# Variants of a minibinder against 14-3-3 eta

The target was tyrosine 3-monooxygenase/tryptophan 5-monooxygenase activation protein eta, or 14-3-3 eta.

Target sequence: MADGNEKKLEKVKAYREKIEKELEIVCNDVLALLDKFLIKNCNEFQYESKVFYLKMKGDYYRYLAEVAGGEKKNSVVEASEIAYKEAFEISKEHMQPTHPIRLGLALNFSVFYYEIQNAPEQACLLAKQAFDDAIAELDTLNEDSYKDSTLIMQLLRDNLTLWTSDQQDEEAGEGNN

Starting binder: MLRLLRRLLELFRTFLSLAEHRRRQALAAKAQGDEDVDSSDETMAEWNRNIAYGRRKVAEAERAVAAEEAEEARRRQ

Co-folded model of the target and the binder:
């Protein structure tokens, strides 16, 4: 008699592994296009495009880190952080704090610290600073992008609320006895 | 599973968009005689194959996401 539960579990695992492999392949294809063509062709004044492509590079290395193991994981984590940091520096120097690409970068970079680096204090600091900087300059919102910007600001705040709740649980776990 | 499938869909949509962008750049370079941008027939054929592949994979991922969303909706009833 066949064990139907064991065969179903094996099929789900095989399907997941197939999807993870496809994810790895397409990530590497996108990263190659970014490095060879898109980032390379940005001139020194195309700040918005350069930030966008560098953020994408950070995102795709982060996705590789989610499925990688061993030394490969360390390599792609480092590559992700380098790309995010460069994008972040350019965005802070050349873009308004309410710009949806700058806010989206801050959101994804903060997620990188929280989920990949297990650095919740750095994640919260980055997300809070991005949110506060945008709040201070709300008058820079424009009609073409204000919906995108406010959505991302809401996402930053939602993450902060979730992440600080987790931090409170850790602090509350010590003291008495 | 749904999170993984949505990420795959996003990745294929991005791949397709980048391949279409590169094809457009190569077509413009060919029309302008720009020798710095590779617009050879072989390179154009490669980008056409990449676009066809990307469109197929996007459609497959869209169906996989929709199927998983429908499965989740049934569990909530």
């Amino acid at each position: 008699m066949a064990d139907g539960n064991e065969k179903k579990l094996e099929k789900v695992k095989a399907y997941r592994e197939k999807i993870e492999k496809e994810l790895e392949i397409v990530c590497n294809d996108v990263l190659a296009l970014l490095d060879k063509f898109l980032i390379k062709n940005c001139n020194e004044f195309q700040y918005e495009s350069k930030v966008f492509y560098l953020k994408m590079k950070g995102d795709y290395y982060r996705y590789l880190a989610e499925v990688a193991g061993g030394e490969k994981k360390n390599s792609v984590v480092e590559a992700s952080e380098i790309a995010y940091k460069e994008a972040f520096e350019i965005s802070k120097e050349h873009m308004q704090p309410t710009h949806p690409i700058r806010l989206g970068l801050a959101l994804n970079f903060s997620v990188f610290y929280y989920e990949i680096q297990n650095a919740p204090e750095q994640a919260c600091l980055l997300a809070k600073q991005a949110f506060d900087d945008a709040i201070a300059e709300l008058d820079t919102l424009n009609e073409d992008s204000y919906k995108d910007s406010t959505l991302i600001m809401q996402l930053l705040r939602d993450n902060l609320t979730l992440w600080t709740s987790d931090q409170q649980d850790e602090e509350a776990g010590e003291g008495n006895n | 599973m749904l999170r993984l499938l949505r990420r795959l869909l996003e990745l294929f949509r991005t791949f397709l968009s980048l391949a279409e962008h590169r094809r457009r750049q190569a077509l413009a370079a060919k029309a302008q005689g720009d020798e710095d941008v590779d617009s050879s027939d072989e390179t154009m054929a490669e980008w056409n194959r990449n676009i066809a592949y990307g469109r197929r994979k996007v459609a497959e991922a869209e169906r996989a996401v929709a199927a998983e969303e429908a499965e989740e909706a049934r569990r909530r009833q």

Every structure here is a prediction, and the binding outcomes were computed from those structures, not measured.

## The aromatic positions of the first helix

The way I read the predictions, L11Y in round 1 was a large gain for binding over the starting design. On the binder's first helix, L11 had rested against target L23, V26, C27, Y60 and Y63, and tyrosine met the same residues. Its ring probably filled this hydrophobic, partly aromatic patch more fully than leucine did. Binder L4 lost contact with target I19 and E20, and binder R7 with target L23. The variant became the running best.

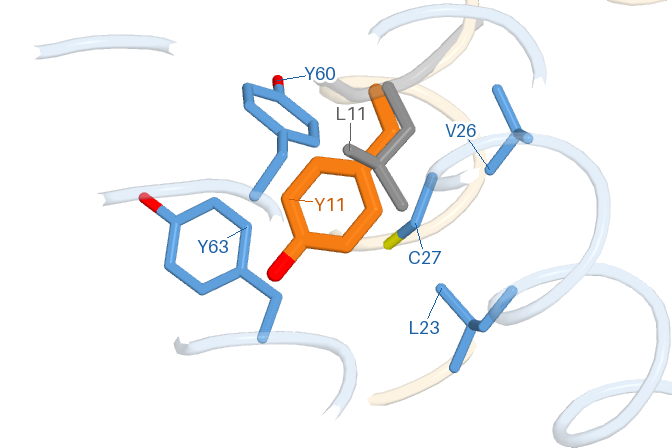
L11Y beside target L23, V26, C27, Y60 and Y63, with the old side chain gray, the new one orange and the target's residues blue. Here and below, any dashes link polar atoms that lie close in one sampled model; the discussion ignores those that don't recur across predictions.

It was F12Y that was evaluated in round 2, and the result was predicted to bind about as tightly as the running best. Binder F12 had leaned on target V26. Tyrosine kept that contact and both touched and hydrogen-bonded to target E22, while binder E60 came close to the same glutamate. Repulsion between those two negative charges may have offset the new bond. F12 stayed.

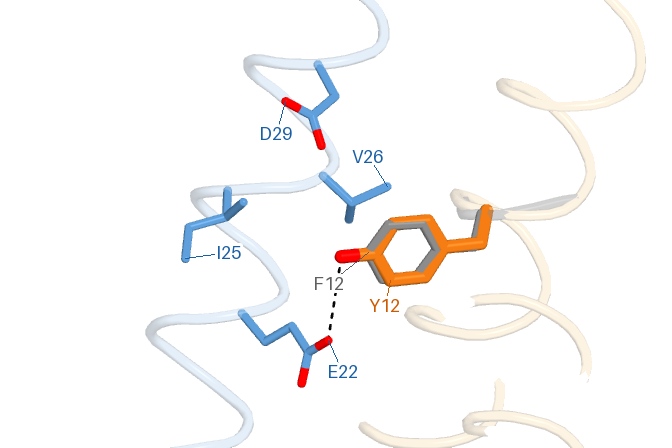
F12Y with target E22, I25, V26 and D29.

Under the Y11W variant of round 3, interaction with the target was predicted to be strongly disfavoured. Tryptophan touched target L23, V26, C27, Y60 and Y63, just as tyrosine had, and binder R7 regained contact with target L23. These contacts do not explain the loss, though the bulkier ring may have fitted less comfortably in this design. Y11 was kept.

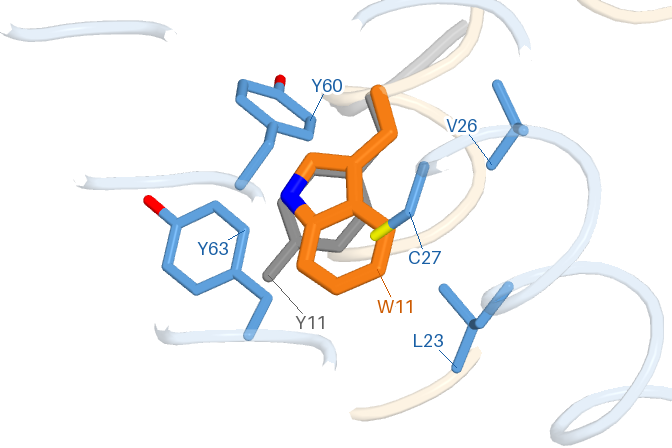
Y11W with target L23, V26, C27, Y60 and Y63.

Modeling suggested that, upon F15Y in round 4, the binder roughly retained its affinity. One helical turn beyond binder Y11, either ring lay against target D29, V30 and L33. The added hydroxyl gained no partner, so the shared ring was probably what mattered. The running best kept F15.

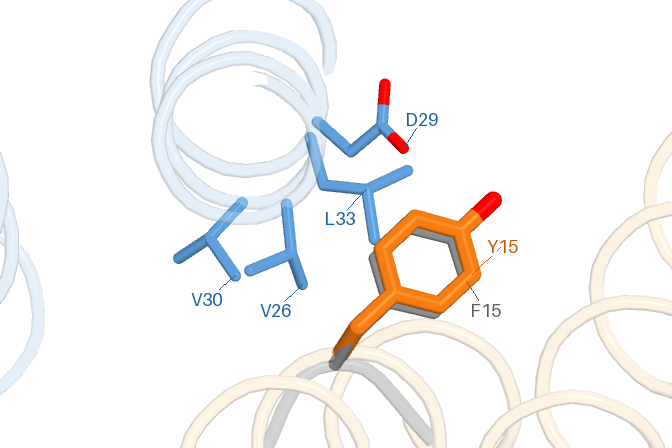
F15Y with target V26, D29, V30 and L33.

## Charge along the first helix

As I read the models, L4K in round 5 made no real difference to binding. Near the start of the helix, binder L4 had touched target R16. Lysine instead lay along target E20 and L23 and formed a salt bridge with E20. Ion pairs at an interface's rim compete with water, which may be why this one added nothing evident. The change was not carried forward.

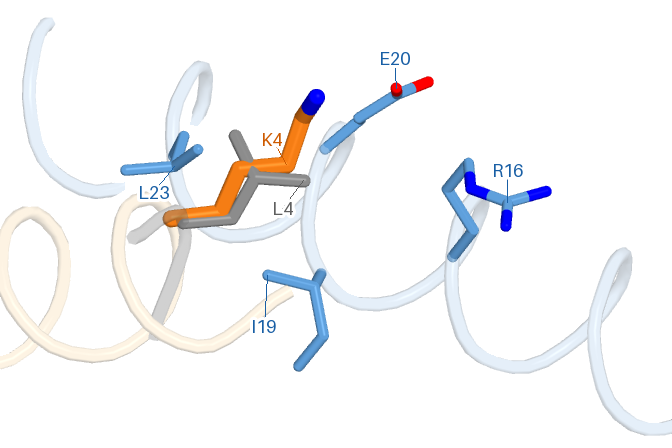
L4K with target R16, I19, E20 and L23.

Round 6 evaluated F15D, and the result was predicted to be a far looser binder than the running best. Binder F15 had covered target D29, V30 and L33, but the aspartate variant could not be placed reliably on the target, so its contacts are unknown. Unlike tyrosine, aspartate removed the ring and would have put a negative charge near target D29. Either effect could have contributed, and F15 remained.

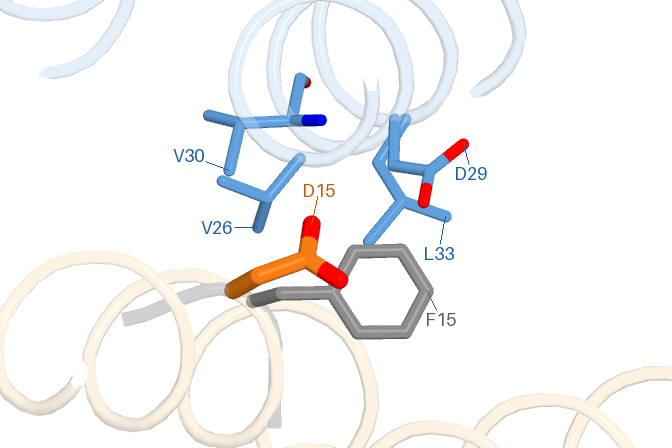
F15D, laid onto the earlier design's pose, with target V26, D29, V30 and L33.

## The second helix and the flanks of the interface

With W47I in round 7, interaction with the target was predicted to be favoured. On the binder's second helix, W47 had sat against target L33 and F37, whereas isoleucine made no consistent contact with the target. Elsewhere, binder L18 and H21 gained contact with target Y53, and binder Q25 formed a hydrogen bond to target N41. Binder F15 lost target V30, and binder R22 lost target L38. Removing the bulky ring may have let the far end of the first helix settle more closely. This variant, carrying L11Y/W47I, became the running best.

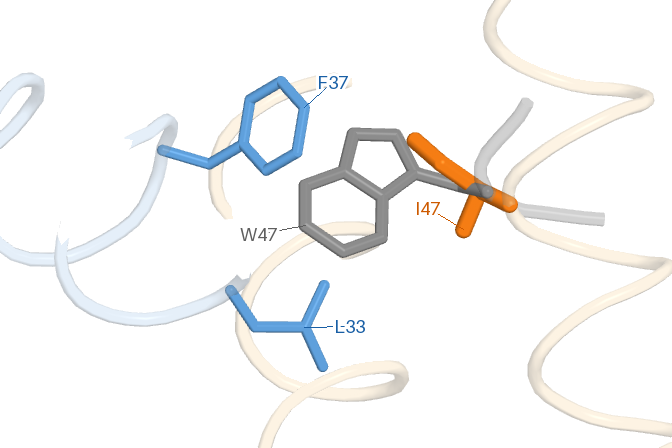
W47I with target L33 and F37.

Modeling of E10K in round 8 suggested that the binder kept about the same affinity. On the first helix, binder E10 had only grazed target Y60, and lysine merely brushed target Y60 and Y63. Binder E60 also approached the like-charged target E22. Position 10 seemed too peripheral for a charge reversal to matter, and E10 stayed.

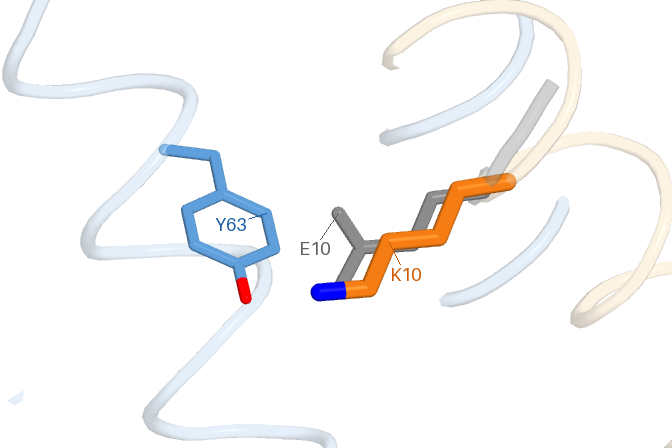
E10K with target Y63.

To my eye, V37L in round 9 was a non-event for predicted binding. This binder loop position touched target N41 with either side chain. Binder F15 and R22 regained target V30 and L38, respectively, and binder E46 formed a salt bridge with target K36. Against that, binder T14 lost target V30, and binder L18 and H21 lost target Y53. The exchanges may have cancelled out, and V37 was retained.

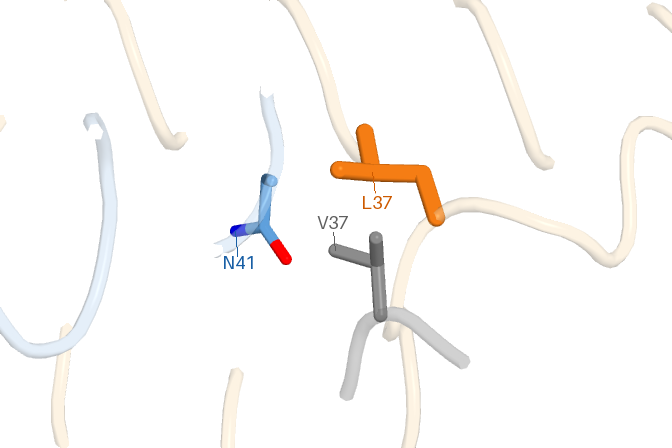
V37L with target N41.

## The two ends of the first helix

It was L18Q that came up in round 10, and the resulting binder was expected to hold the target far more loosely than the running best. Binder L18 had nestled among target L33, L34, L38, Y53 and M56, while glutamine held no stable contact and the whole binder shifted. Binder Y11 lost target L23 and C27, and binder L4 lost target R16. New salt bridges from binder R3 to target E66 and E115, and a contact from binder M1 to target I19, did not compensate. Burying an unpaired amide is costly, so the change probably removed a hydrophobic anchor. L18 was kept.

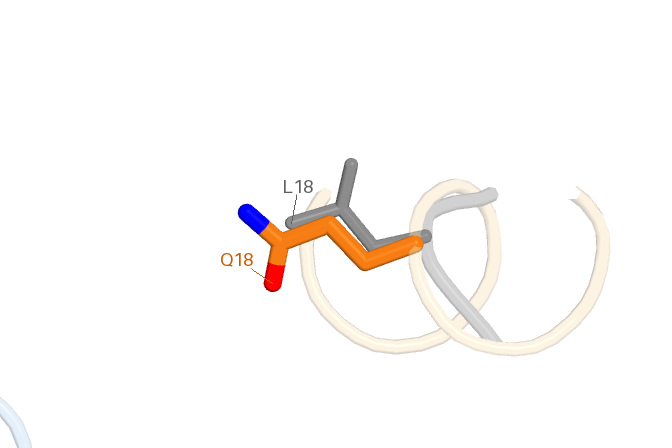
L18Q, with the old binder laid onto the new pose.

Under the L5V variant of round 11, the modelled interaction was essentially unaffected. Leucine and valine both reached target I19, suggesting that a smaller hydrophobic side chain sufficed here. Elsewhere, binder H21 lost target Y53, and binder E60 drew near target E22. The running best kept L5.

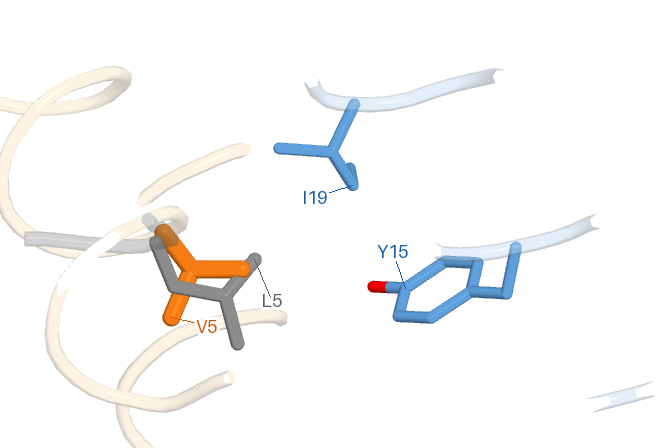
L5V with target Y15 and I19.

Modeling suggested that, upon M1Q in round 12, affinity stayed much as it was. At the binder's tip, just before the helix, M1 had touched target Y15 and R16, and glutamine kept only Y15. Binder F15 regained target V30, while binder L8 lost target I19 and binder H21 lost target Y53. The change was set aside.

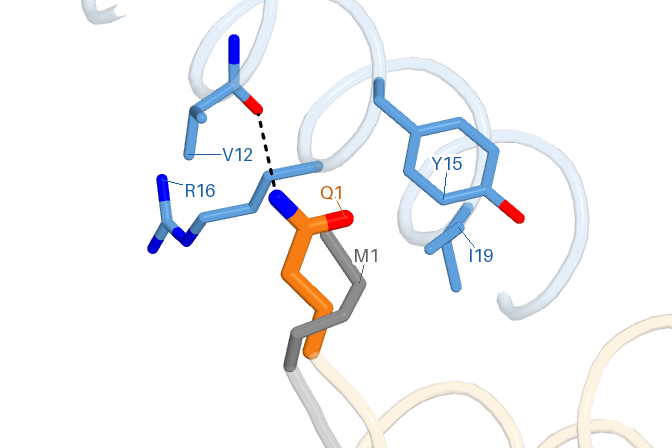
M1Q with target V12, Y15, R16 and I19.

The way I see it, M1V in round 13 left predicted binding about level. Valine also kept target Y15 and gave up R16, while binder F15 regained target V30 and binder L8 lost target I19. With three quite different side chains faring alike, this terminal position probably contributed little. M1 stayed.

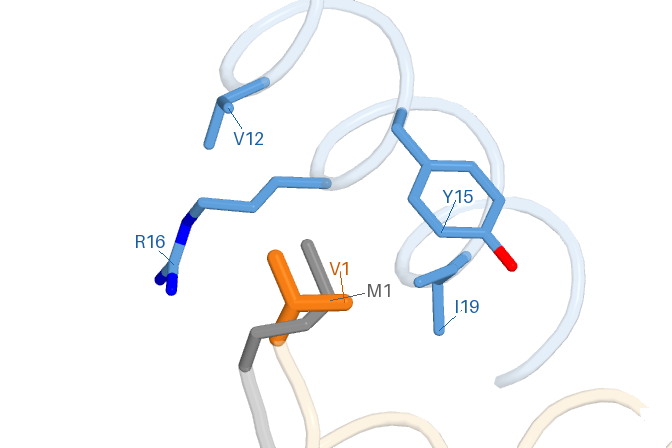
M1V with target V12, Y15, R16 and I19.

## The central patch and the loop

Round 14 evaluated L8Q, and the variant was computed to bind about as tightly as the running best. Binder L8 had lain against target I19, E22 and L23. Glutamine still touched I19 and L23 and hydrogen-bonded to E22. Here, unlike at binder position 18, the amide had a polar partner, which may explain why it was tolerated. L8 was retained.

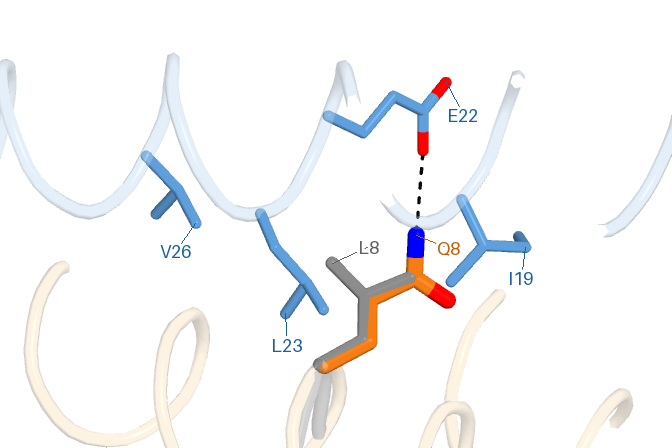
L8Q with target I19, E22, L23 and V26.

Under Y11W in round 15, now in the design carrying I47, interaction with the target was predicted to be largely unaffected. Tryptophan kept tyrosine's contacts with target L23, V26, C27, Y60 and Y63 and added a hydrogen bond to Y60, while binder R7 lost its salt bridge to target E66. The contrast with round 3 suggests that tryptophan was not simply too large for the patch. Its fit may have depended on how the rest of the binder sat. Y11 remained.

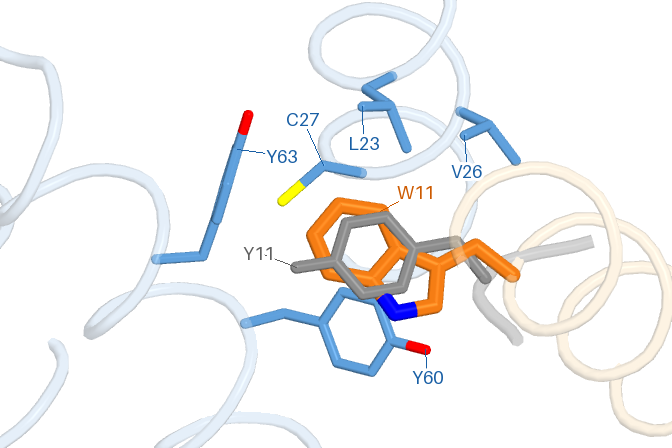
Y11W in the I47 design, with target L23, V26, C27, Y60 and Y63.

Modeling indicated that, upon V37Y in round 16, the binder retained similar affinity. Tyrosine touched target N41 as valine had, although binder Q25 lost its hydrogen bond to that residue. As with leucine, extra bulk in this loop brought no apparent benefit, and V37 stayed.

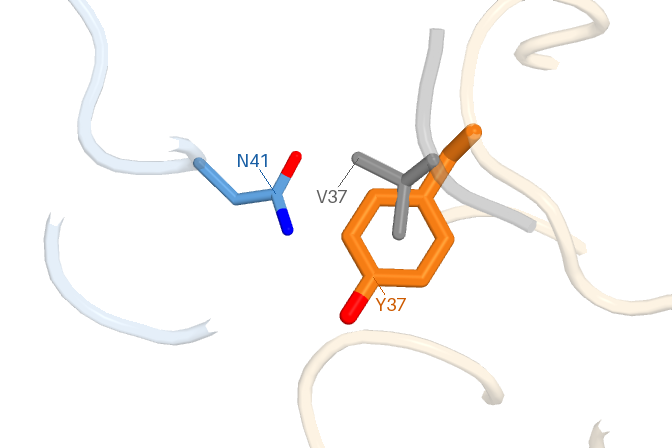
V37Y with target N41.

## The interface as a whole

The best design overall carried L11Y/W47I. It was predicted to bind far better than the start, and its interface was modelled with confidence.

Final binder: MLRLLRRLLEYFRTFLSLAEHRRRQALAAKAQGDEDVDSSDETMAEINRNIAYGRRKVAEAERAVAAEEAEEARRRQ

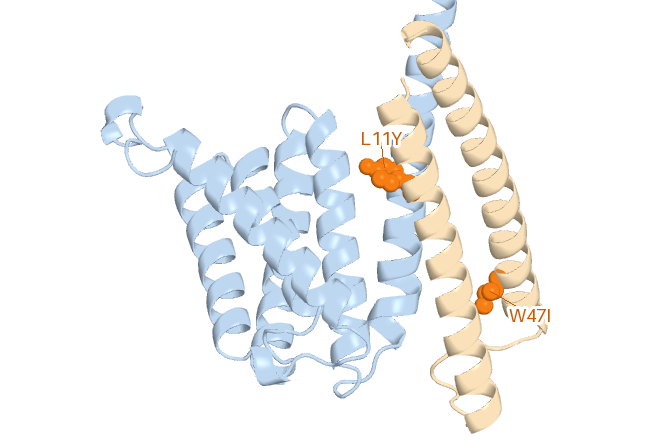
The whole final complex, with the target pale blue, the binder pale orange and the side chains that differ from the start as orange spheres.

The predictions favour a binder whose first helix presents a hydrophobic face built around positions 11, 15 and 18. That means tyrosine at 11 for the patch around target Y60 and Y63, phenylalanine or tyrosine at 15 beside target L33, and leucine at 18 among target L33, L34, L38, Y53 and M56. On the second helix, they favour isoleucine over tryptophan at 47.

Polar contacts lined this face in the final model. Binder T14, H21 and Q25 hydrogen-bonded to target Y60, Y53 and N41, respectively, and binder R7 and K57 formed salt bridges with target E66 and E22, although none of these binder residues was varied. Binder positions 1, 4, 5, 8, 10, 12 and 37 tolerated the changes tried without predicted benefit, even where a hydrogen bond or salt bridge was added.

The predictions argue against aspartate at 15 and glutamine at 18, and probably against similar polar replacements there. They also advise caution with tryptophan at 11, which at best matched tyrosine.